# Side-chain replacements in a nanobody against a GYD domain protein

The target, a GYD domain-containing protein from Alphaproteobacteria: MATANYWLSFMVATERSAAKGVESLRRQSIYAAVQVFDSGYWDETTSFILFEADDDIDVVGKAVVAGLDSDLDLLILRKVSSASARYWGKVTQPTSLGGYVANIARLR

The starting nanobody, numbered sequentially along the chain: QLQLVESGGGLVQAGGSMRLSCAASGSIDYALMGWHRQAPGKQRELVAAIFAEVARYDDSVKGRFTISRDNTKNTVYLQMNSLKVEDTAVYYCARREGRGPNGKYWGQGTQVTVSS

The two are predicted to dock like this:
Amino acid sequence: MATANYWLSFMVATERSAAKGVESLRRQSIYAAVQVFDSGYWDETTSFILFEADDDIDVVGKAVVAGLDSDLDLLILRKVSSASARYWGKVTQPTSLGGYVANIARLR
Amino acid sequence: QLQLVESGGGLVQAGGSMRLSCAASGSIDYALMGWHRQAPGKQRELVAAIFAEVARYDDSVKGRFTISRDNTKNTVYLQMNSLKVEDTAVYYCARREGRGPNGKYWGQGTQVTVSS
Repeated sequence: MATANYWLSFMVATERSAAKGVESLRRQSIYAAVQVFDSGYWDETTSFILFEADDDIDVVGKAVVAGLDSDLDLLILRKVSSASARYWGKVTQPTSLGGYVANIARLR
Repeated sequence: QLQLVESGGGLVQAGGSMRLSCAASGSIDYALMGWHRQAPGKQRELVAAIFAEVARYDDSVKGRFTISRDNTKNTVYLQMNSLKVEDTAVYYCARREGRGPNGKYWGQGTQVTVSS
């Protein structure tokens, strides 16, 4: 597949996860995952990462959430070159989110 | 602190296979793990990296090398098939944490020598 630009935004809760560990470890896992796709990512704002990948959005999505806890954390991921987006985790207003972001679906 | 110990290197004939192992002294769950190599007179270069189920390879080894991991043993593997003389190098296991080189841990390396 051709290389595409992605962005993601995330919230990592301060609570410890029994399965996934403390906040800092879960936060770090997002950066570790992004780096398997793109070592030169952009993150100069808080909790936001721009990066490149030539993988399907679901492959990218599963990697970036792998170290997170769906009961505590959340993440939104967008493939810029297509109108594809996914949300995951503790998102309480998904219908409202869908009103702003076309073609967004829950990451399975 | 975290220690990485490589094993499995040695002498092998071109066309042969070899499997490297990297034992970590702590958890490698949700960490970016990789194999690098350094040939004589050359800089250390990335060979393969893995995070969760996603693996990436340098073009020179695609289709020949496979990186894998066993989190229950805190171990990363590099299966090397169809070896070439050009694959001769010291192979290092690495763990990257966070952005940039800070937090990156290296093993002491294992020599792989491919003879024609």

The site is largely helical. Target Ala32, Ala33, Val36, Phe37 and Ala63 form a nonpolar patch, while nearby loops carry the acidic Asp43, Asp54 and Asp55. The nanobody meets this surface with its binding loops, CDR1, CDR2 and CDR3.

Every structure and change in binding described here is a computed prediction, not a measurement. Each trial is compared with the working design, the best variant so far.

## Trial 1: Arg56→Lys

Does Arg56→Lys in CDR2 impair binding? No, it improves predicted binding and enters the working design.

Both side chains lie against target Val36 and Phe37 and form a salt bridge with Asp55. Lysine also pairs with target Asp54, suggesting that its compact charged tip fits this acidic spot better.

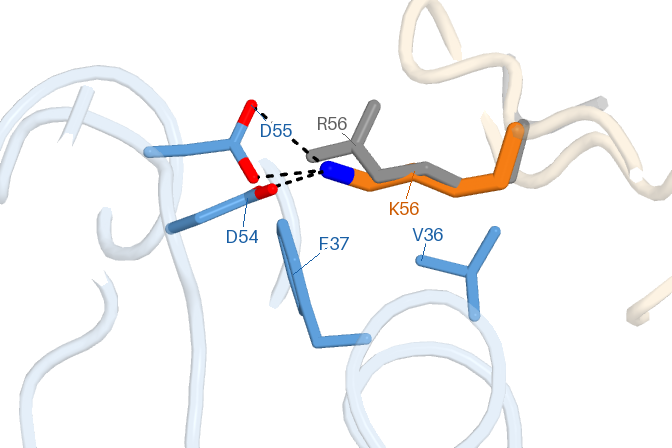
Binder Arg56→Lys, with the old side chain gray, the new one orange, and target Val36, Phe37, Asp54 and Asp55 blue. The close-ups each come from a single predicted structure, whose polar contacts are dashed; the description keeps to bonds found in a majority of the models.

## Trial 2: Ala31→Tyr

Would Ala31→Tyr in CDR1 outperform the working design? Yes, it is predicted to bind better, and the replacement is kept.

Alanine only grazes target Ala32, whereas tyrosine rests against target Leu25 and Gln28. The backbone of binder Tyr30 also gains a hydrogen bond to Gln28. The ring probably covers surface that a methyl group cannot reach.

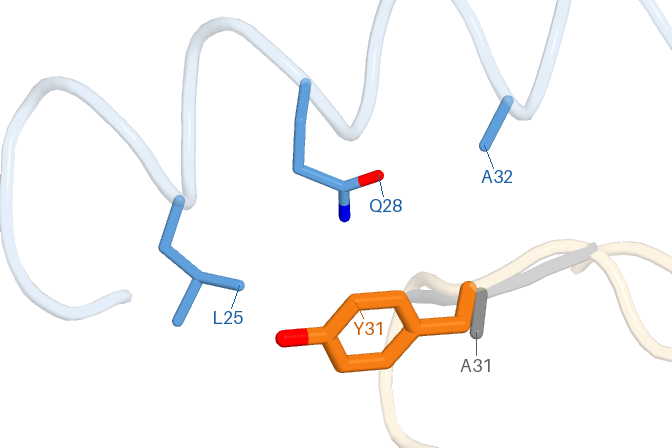
Binder Ala31→Tyr with target Leu25, Gln28 and Ala32.

## Trial 3: Phe51→Arg

What does Phe51→Arg in CDR2 do to affinity? Predicted affinity falls sharply, so phenylalanine stays.

Its ring sits among target Ser29, Ala32, Ala33, Val36 and Ala63. The arginine variant cannot be placed reliably, leaving its contacts unknown, but burying a charge in this mostly nonpolar patch is likely to be costly.

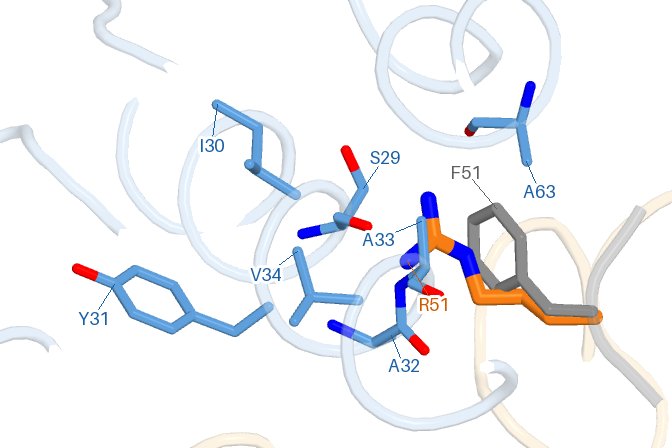
Binder Phe51→Arg, overlaid on the working design's pose, with target Ser29 through Val34 and Ala63.

## Trial 4: Leu32→Thr and Val54→Ile

What is the verdict on Leu32→Thr in CDR1 with Val54→Ile in CDR2? Unfavorable: modelled binding is weaker, and neither is kept.

Threonine hydrogen-bonds to the backbone of target Ala32 and still touches Val36, but gives up leucine's packing against Ala32 and Gln35. Isoleucine adds target Ala63 to valine's contacts with Val36 and Phe37. Binder Tyr30 also shifts from target Ala66 and Gly67 toward Leu25. Lost nonpolar packing may be responsible, though neither replacement is tested alone.

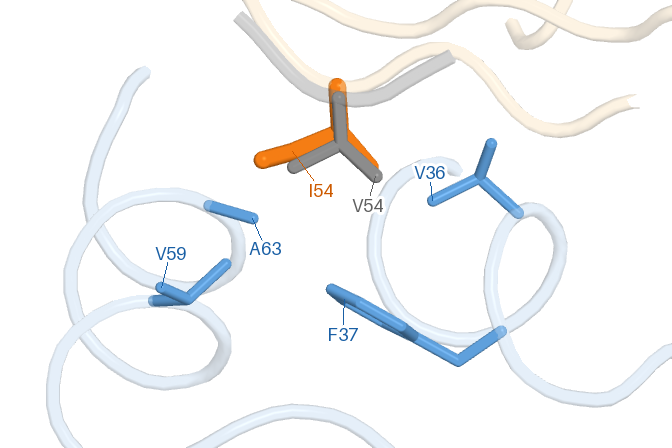
Binder Val54→Ile with target Val36, Phe37, Val59 and Ala63.

## Trial 5: Phe51→Ile

Does Phe51→Ile make a better or a worse binder? A far worse one, by prediction, so it is set aside.

No dependable pose emerges to show what replaces the ring's contacts around target Ala33 and Val36. Nonpolar character alone seems insufficient: a short, branched side chain may be unable to span the patch.

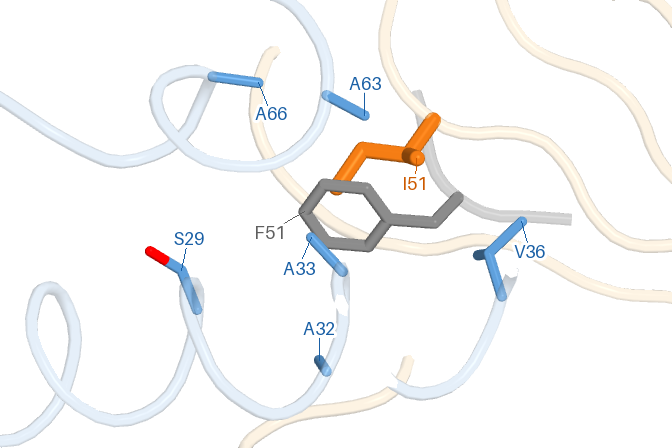
Binder Phe51→Ile with target Ser29, Ala32, Ala33, Val36, Ala63 and Ala66.

## Trial 6: Arg99→Lys

If only Arg99→Lys in CDR3 changes, how does affinity compare? Computed affinity is roughly unchanged, and arginine remains.

Lysine keeps the salt bridge to target Asp43 and the packing against target Tyr31. It loses a hydrogen bond to that tyrosine but settles against target Tyr41 and Asp43, plausibly an even trade.

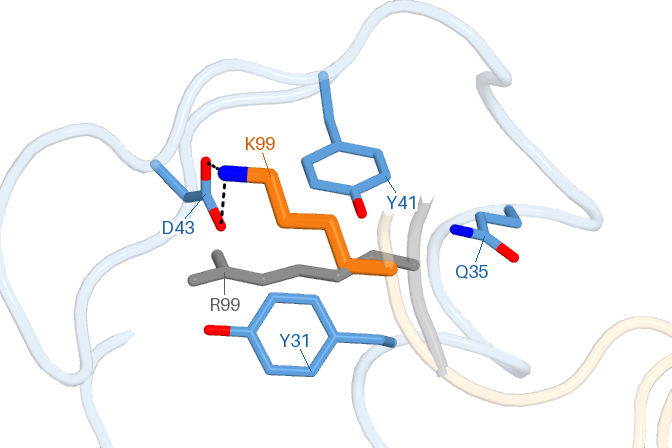
Binder Arg99→Lys with target Tyr31, Gln35, Tyr41 and Asp43.

## Trial 7: Gly100→Asp and Gly103→Asn

Do Gly100→Asp and Gly103→Asn in CDR3 impair binding? No, predicted binding improves, and both are carried forward.

Neither position holds a steady contact with the target, before or after. Binder Arg96, however, gains packing against target Tyr31 and Ala32 and a hydrogen bond to Tyr41, while binder Gly98 loses its backbone bond to target Gln35. Replacing flexible glycines may favor a useful loop shape, but the credit belongs to the pair.

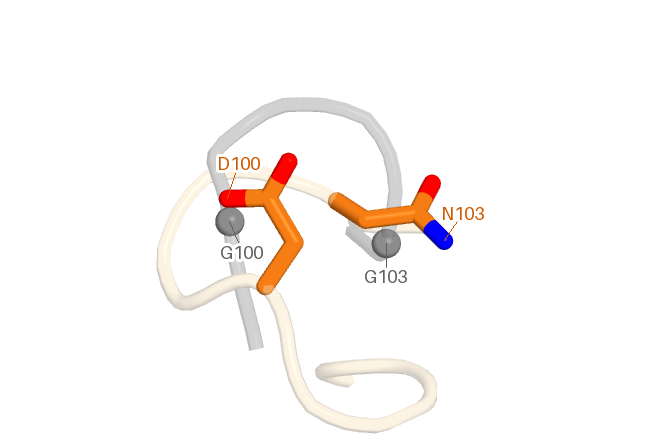
Binder Gly100→Asp and Gly103→Asn, with no target residue near enough to draw.

## Trial 8: Tyr30→Asn

Would Tyr30→Asn in CDR1 outperform the working design? No, it is expected to bind less well, and tyrosine stays.

Asparagine preserves the backbone hydrogen bond to target Gln28 and the contact with Gly67, but no longer reaches Lys20 or Ala66. The ring's broad surface probably matters, although some CDR3 hydrogen bonds also rearrange.

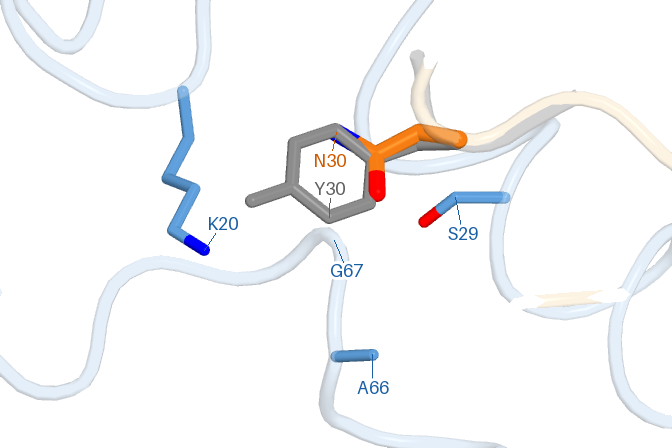
Binder Tyr30→Asn with target Lys20, Ser29, Ala66 and Gly67.

## Trial 9: Lys56→Phe

How does Lys56→Phe affect affinity? Predicted affinity drops steeply, so lysine is retained.

Phenylalanine still touches target Val36 but loses Phe37 and the salt bridges to Asp54 and Asp55. Lysine and arginine both offer this acidic loop a positive charge, and its removal likely explains much of the loss.

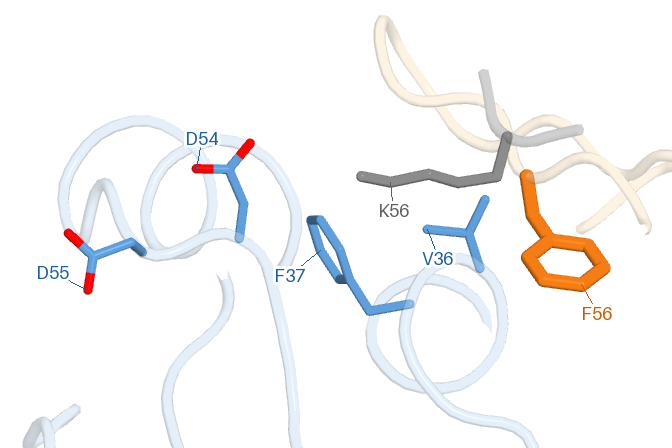
Binder Lys56→Phe with target Val36, Phe37, Asp54 and Asp55.

## Trial 10: Lys56→Arg and Arg99→Lys

What is the verdict on Lys56→Arg together with Arg99→Lys? Unfavorable: computed binding weakens, and the working design stands.

Binder position 56 loses its salt bridge to target Asp54. Position 99 stays paired with target Asp43 but loses hydrogen bonds to the backbone of Asp43 and Thr45. Trials 1 and 6 point to position 56 as the likelier cause, though both precede the glycine replacements in CDR3.

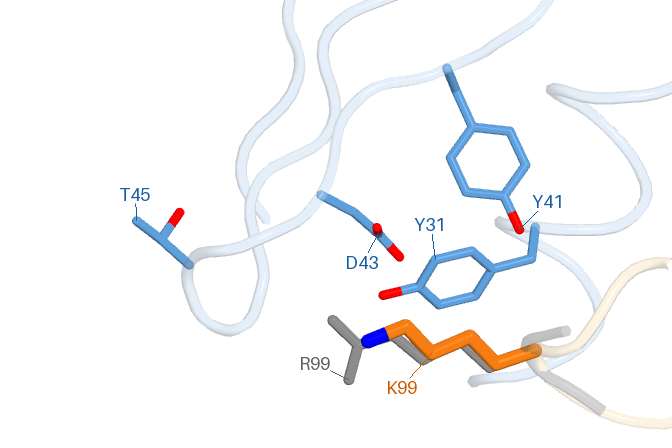
Binder Arg99→Lys with target Tyr31, Tyr41, Asp43 and Thr45.

## Trial 11: Arg99→Tyr

Is the binder better or worse with Arg99→Tyr? Neither; predicted binding stays comparable, and arginine is kept.

Tyrosine gives up the links to target Asp43 and Thr45, lying instead along Arg27 and Gln28 while still touching target Tyr31. The new packing may offset the lost salt bridge, so charge appears optional here.

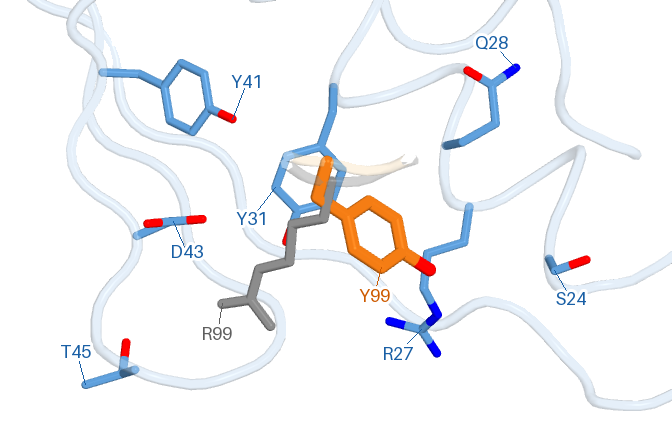
Binder Arg99→Tyr with target Arg27, Gln28, Tyr31, Tyr41, Asp43 and Thr45.

## Trial 12: Ala52→Tyr and Arg99→Lys

Imagine combining Ala52→Tyr in CDR2 with Arg99→Lys: how would affinity compare? It is modelled as about the same, and neither is adopted.

Alanine just brushes target Ala66, while tyrosine lies against Lys62, Ala63 and Ala66. Lysine again lacks arginine's bonds to the target backbone, and other CDR3 contacts fall away. Gains and losses may cancel, or each may matter little.

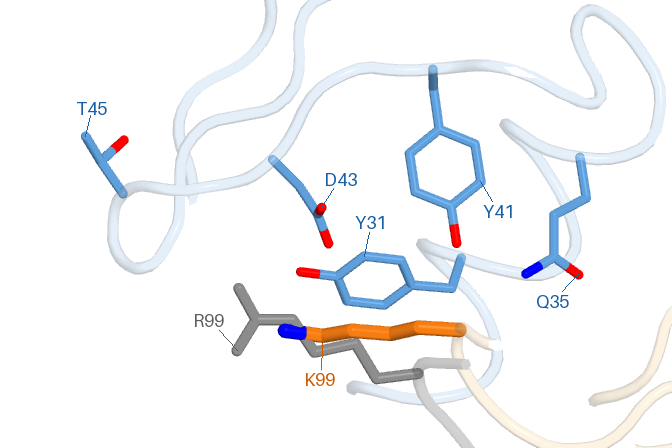
Binder Arg99→Lys with target Tyr31, Gln35, Tyr41, Asp43 and Thr45.

## Trial 13: Val54→Ala

Does Val54→Ala impair binding? Yes, predicted binding suffers, so valine stays.

Both residues touch target Val36 and Phe37, but alanine presumably fills the space less fully. Binder Tyr30 also moves toward target Leu25, leaving Ala66, Gly67 and its hydrogen bond with Gln28, so the effect may extend beyond CDR2.

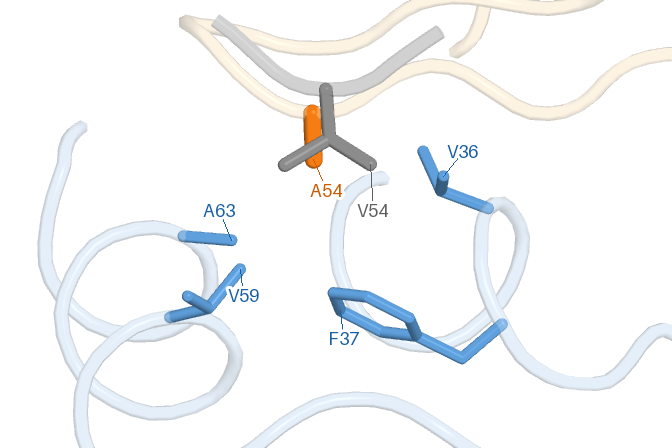
Binder Val54→Ala with target Val36, Phe37, Val59 and Ala63.

## Trial 14: Gly98→Ser

Would Gly98→Ser in CDR3 outperform the working design? No, it is predicted to underperform and is dropped.

Neither residue makes much contact with the target, so their own contacts do not explain the result. Nearby, binder Arg96 loses its hold on target Tyr31, Ala32 and Tyr41. Glycine may permit a loop shape that serine disfavors.

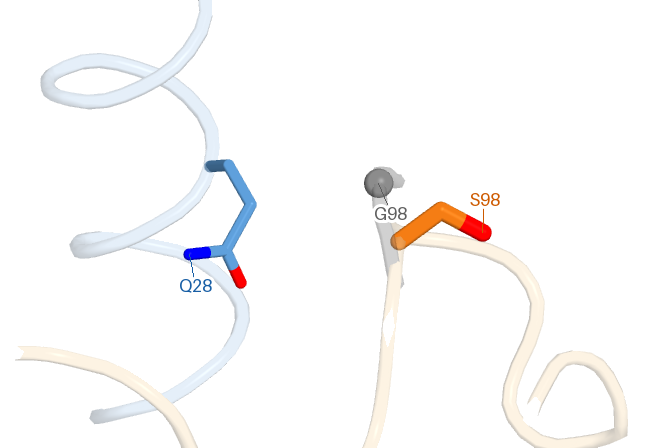
Binder Gly98→Ser with target Gln28.

## Trial 15: Arg96→Tyr

What effect does Arg96→Tyr in CDR3 have on affinity? None is discernible in the prediction, and arginine remains.

Arginine lies against target Tyr31, Ala32 and Gln35 and hydrogen-bonds to Gln35 and Tyr41; tyrosine only skims Gln28 and Gln35. The backbones of binder Gly98 and Arg99 now bond to target Gln35 in place of binder Pro101, which may compensate. This tie cautions against explaining trials 7 and 14 through Arg96 alone.

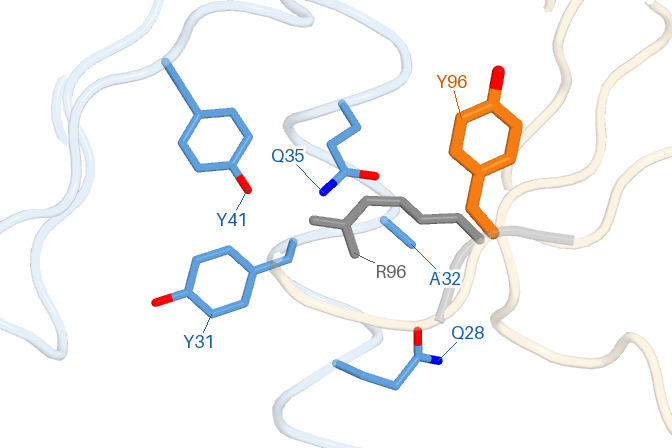
Binder Arg96→Tyr with target Gln28, Tyr31, Ala32, Gln35 and Tyr41.

## Trial 16: Phe51→Met

What is the verdict on Phe51→Met? Unfavorable: predicted binding is weaker, and phenylalanine keeps its place.

Methionine retains target Ser29, Ala32, Ala33 and Val36 but misses Ala63. The setback is milder than with arginine or isoleucine, perhaps because a flexible, uncharged chain can partly imitate the ring.

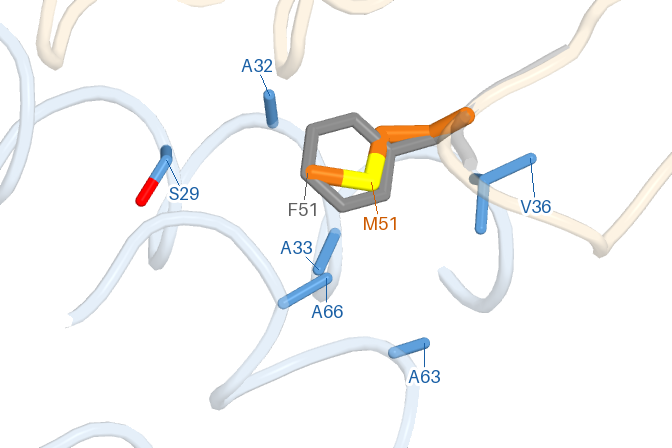
Binder Phe51→Met with target Ser29, Ala32, Ala33, Val36, Ala63 and Ala66.

## Trial 17: Tyr30→Glu and Arg96→Asp

Do Tyr30→Glu and Arg96→Asp make a better or a worse binder? A worse one, as modelled, so neither is kept.

Glutamate abandons tyrosine's packing against target Lys20, Ala66 and Gly67, and aspartate makes only glancing contact with target Gln28 and Gln35. Trial 8 makes the missing ring a plausible cause, but the acid at position 96 could contribute too.

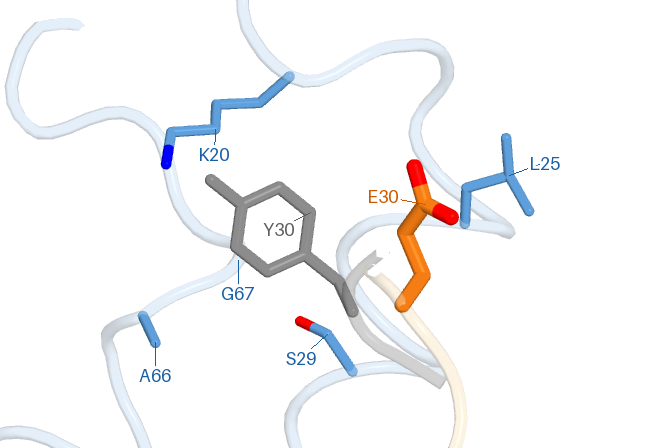
Binder Tyr30→Glu with target Lys20, Leu25, Ser29, Ala66 and Gly67.

## The resulting design

The best design overall comes from trial 7 and carries Ala31→Tyr, Arg56→Lys, Gly100→Asp and Gly103→Asn. It is predicted to bind far better than the starting nanobody, with a confidently modelled interface.

Its sequence: QLQLVESGGGLVQAGGSMRLSCAASGSIDYYLMGWHRQAPGKQRELVAAIFAEVAKYDDSVKGRFTISRDNTKNTVYLQMNSLKVEDTAVYYCARREGRDPNNKYWGQGTQVTVSS

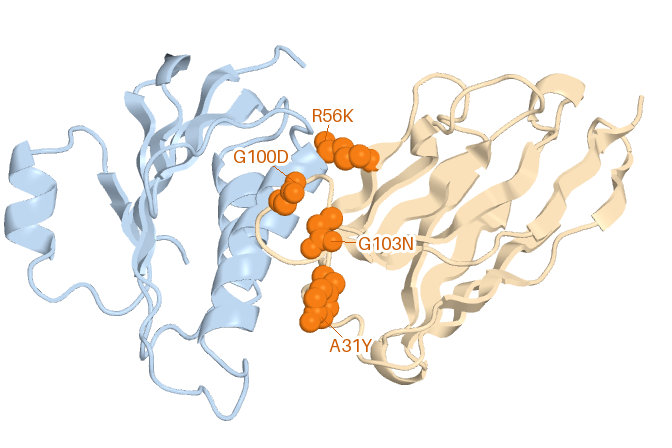
The whole complex, with the target pale blue, the binder pale orange, and side chains that differ from the start as orange spheres.

## What this target wants from a binder

The predictions favor close nonpolar packing with a well-placed positive charge beside it. Binder position 51 does best with phenylalanine spread over the target's alanine-rich patch, and position 56 with lysine reaching target Asp54 and Asp55. Binder Leu32 and Val54 supply medium-sized nonpolar side chains around target Val36, while tyrosines at binder positions 30 and 31 extend the covered surface.

In CDR3, loop shape may count for more than any particular contact. Binder position 96 tolerates tyrosine and position 99 accepts lysine or tyrosine, yet glycine is preferred at 98, as is the pairing of Asp100 with Asn103.

Above all, the predictions argue against arginine or isoleucine at binder position 51 and against trading the charge at 56 for a ring. They also discourage shrinking Val54, combining Thr32 with Ile54, and exchanging Tyr30 for a smaller polar residue.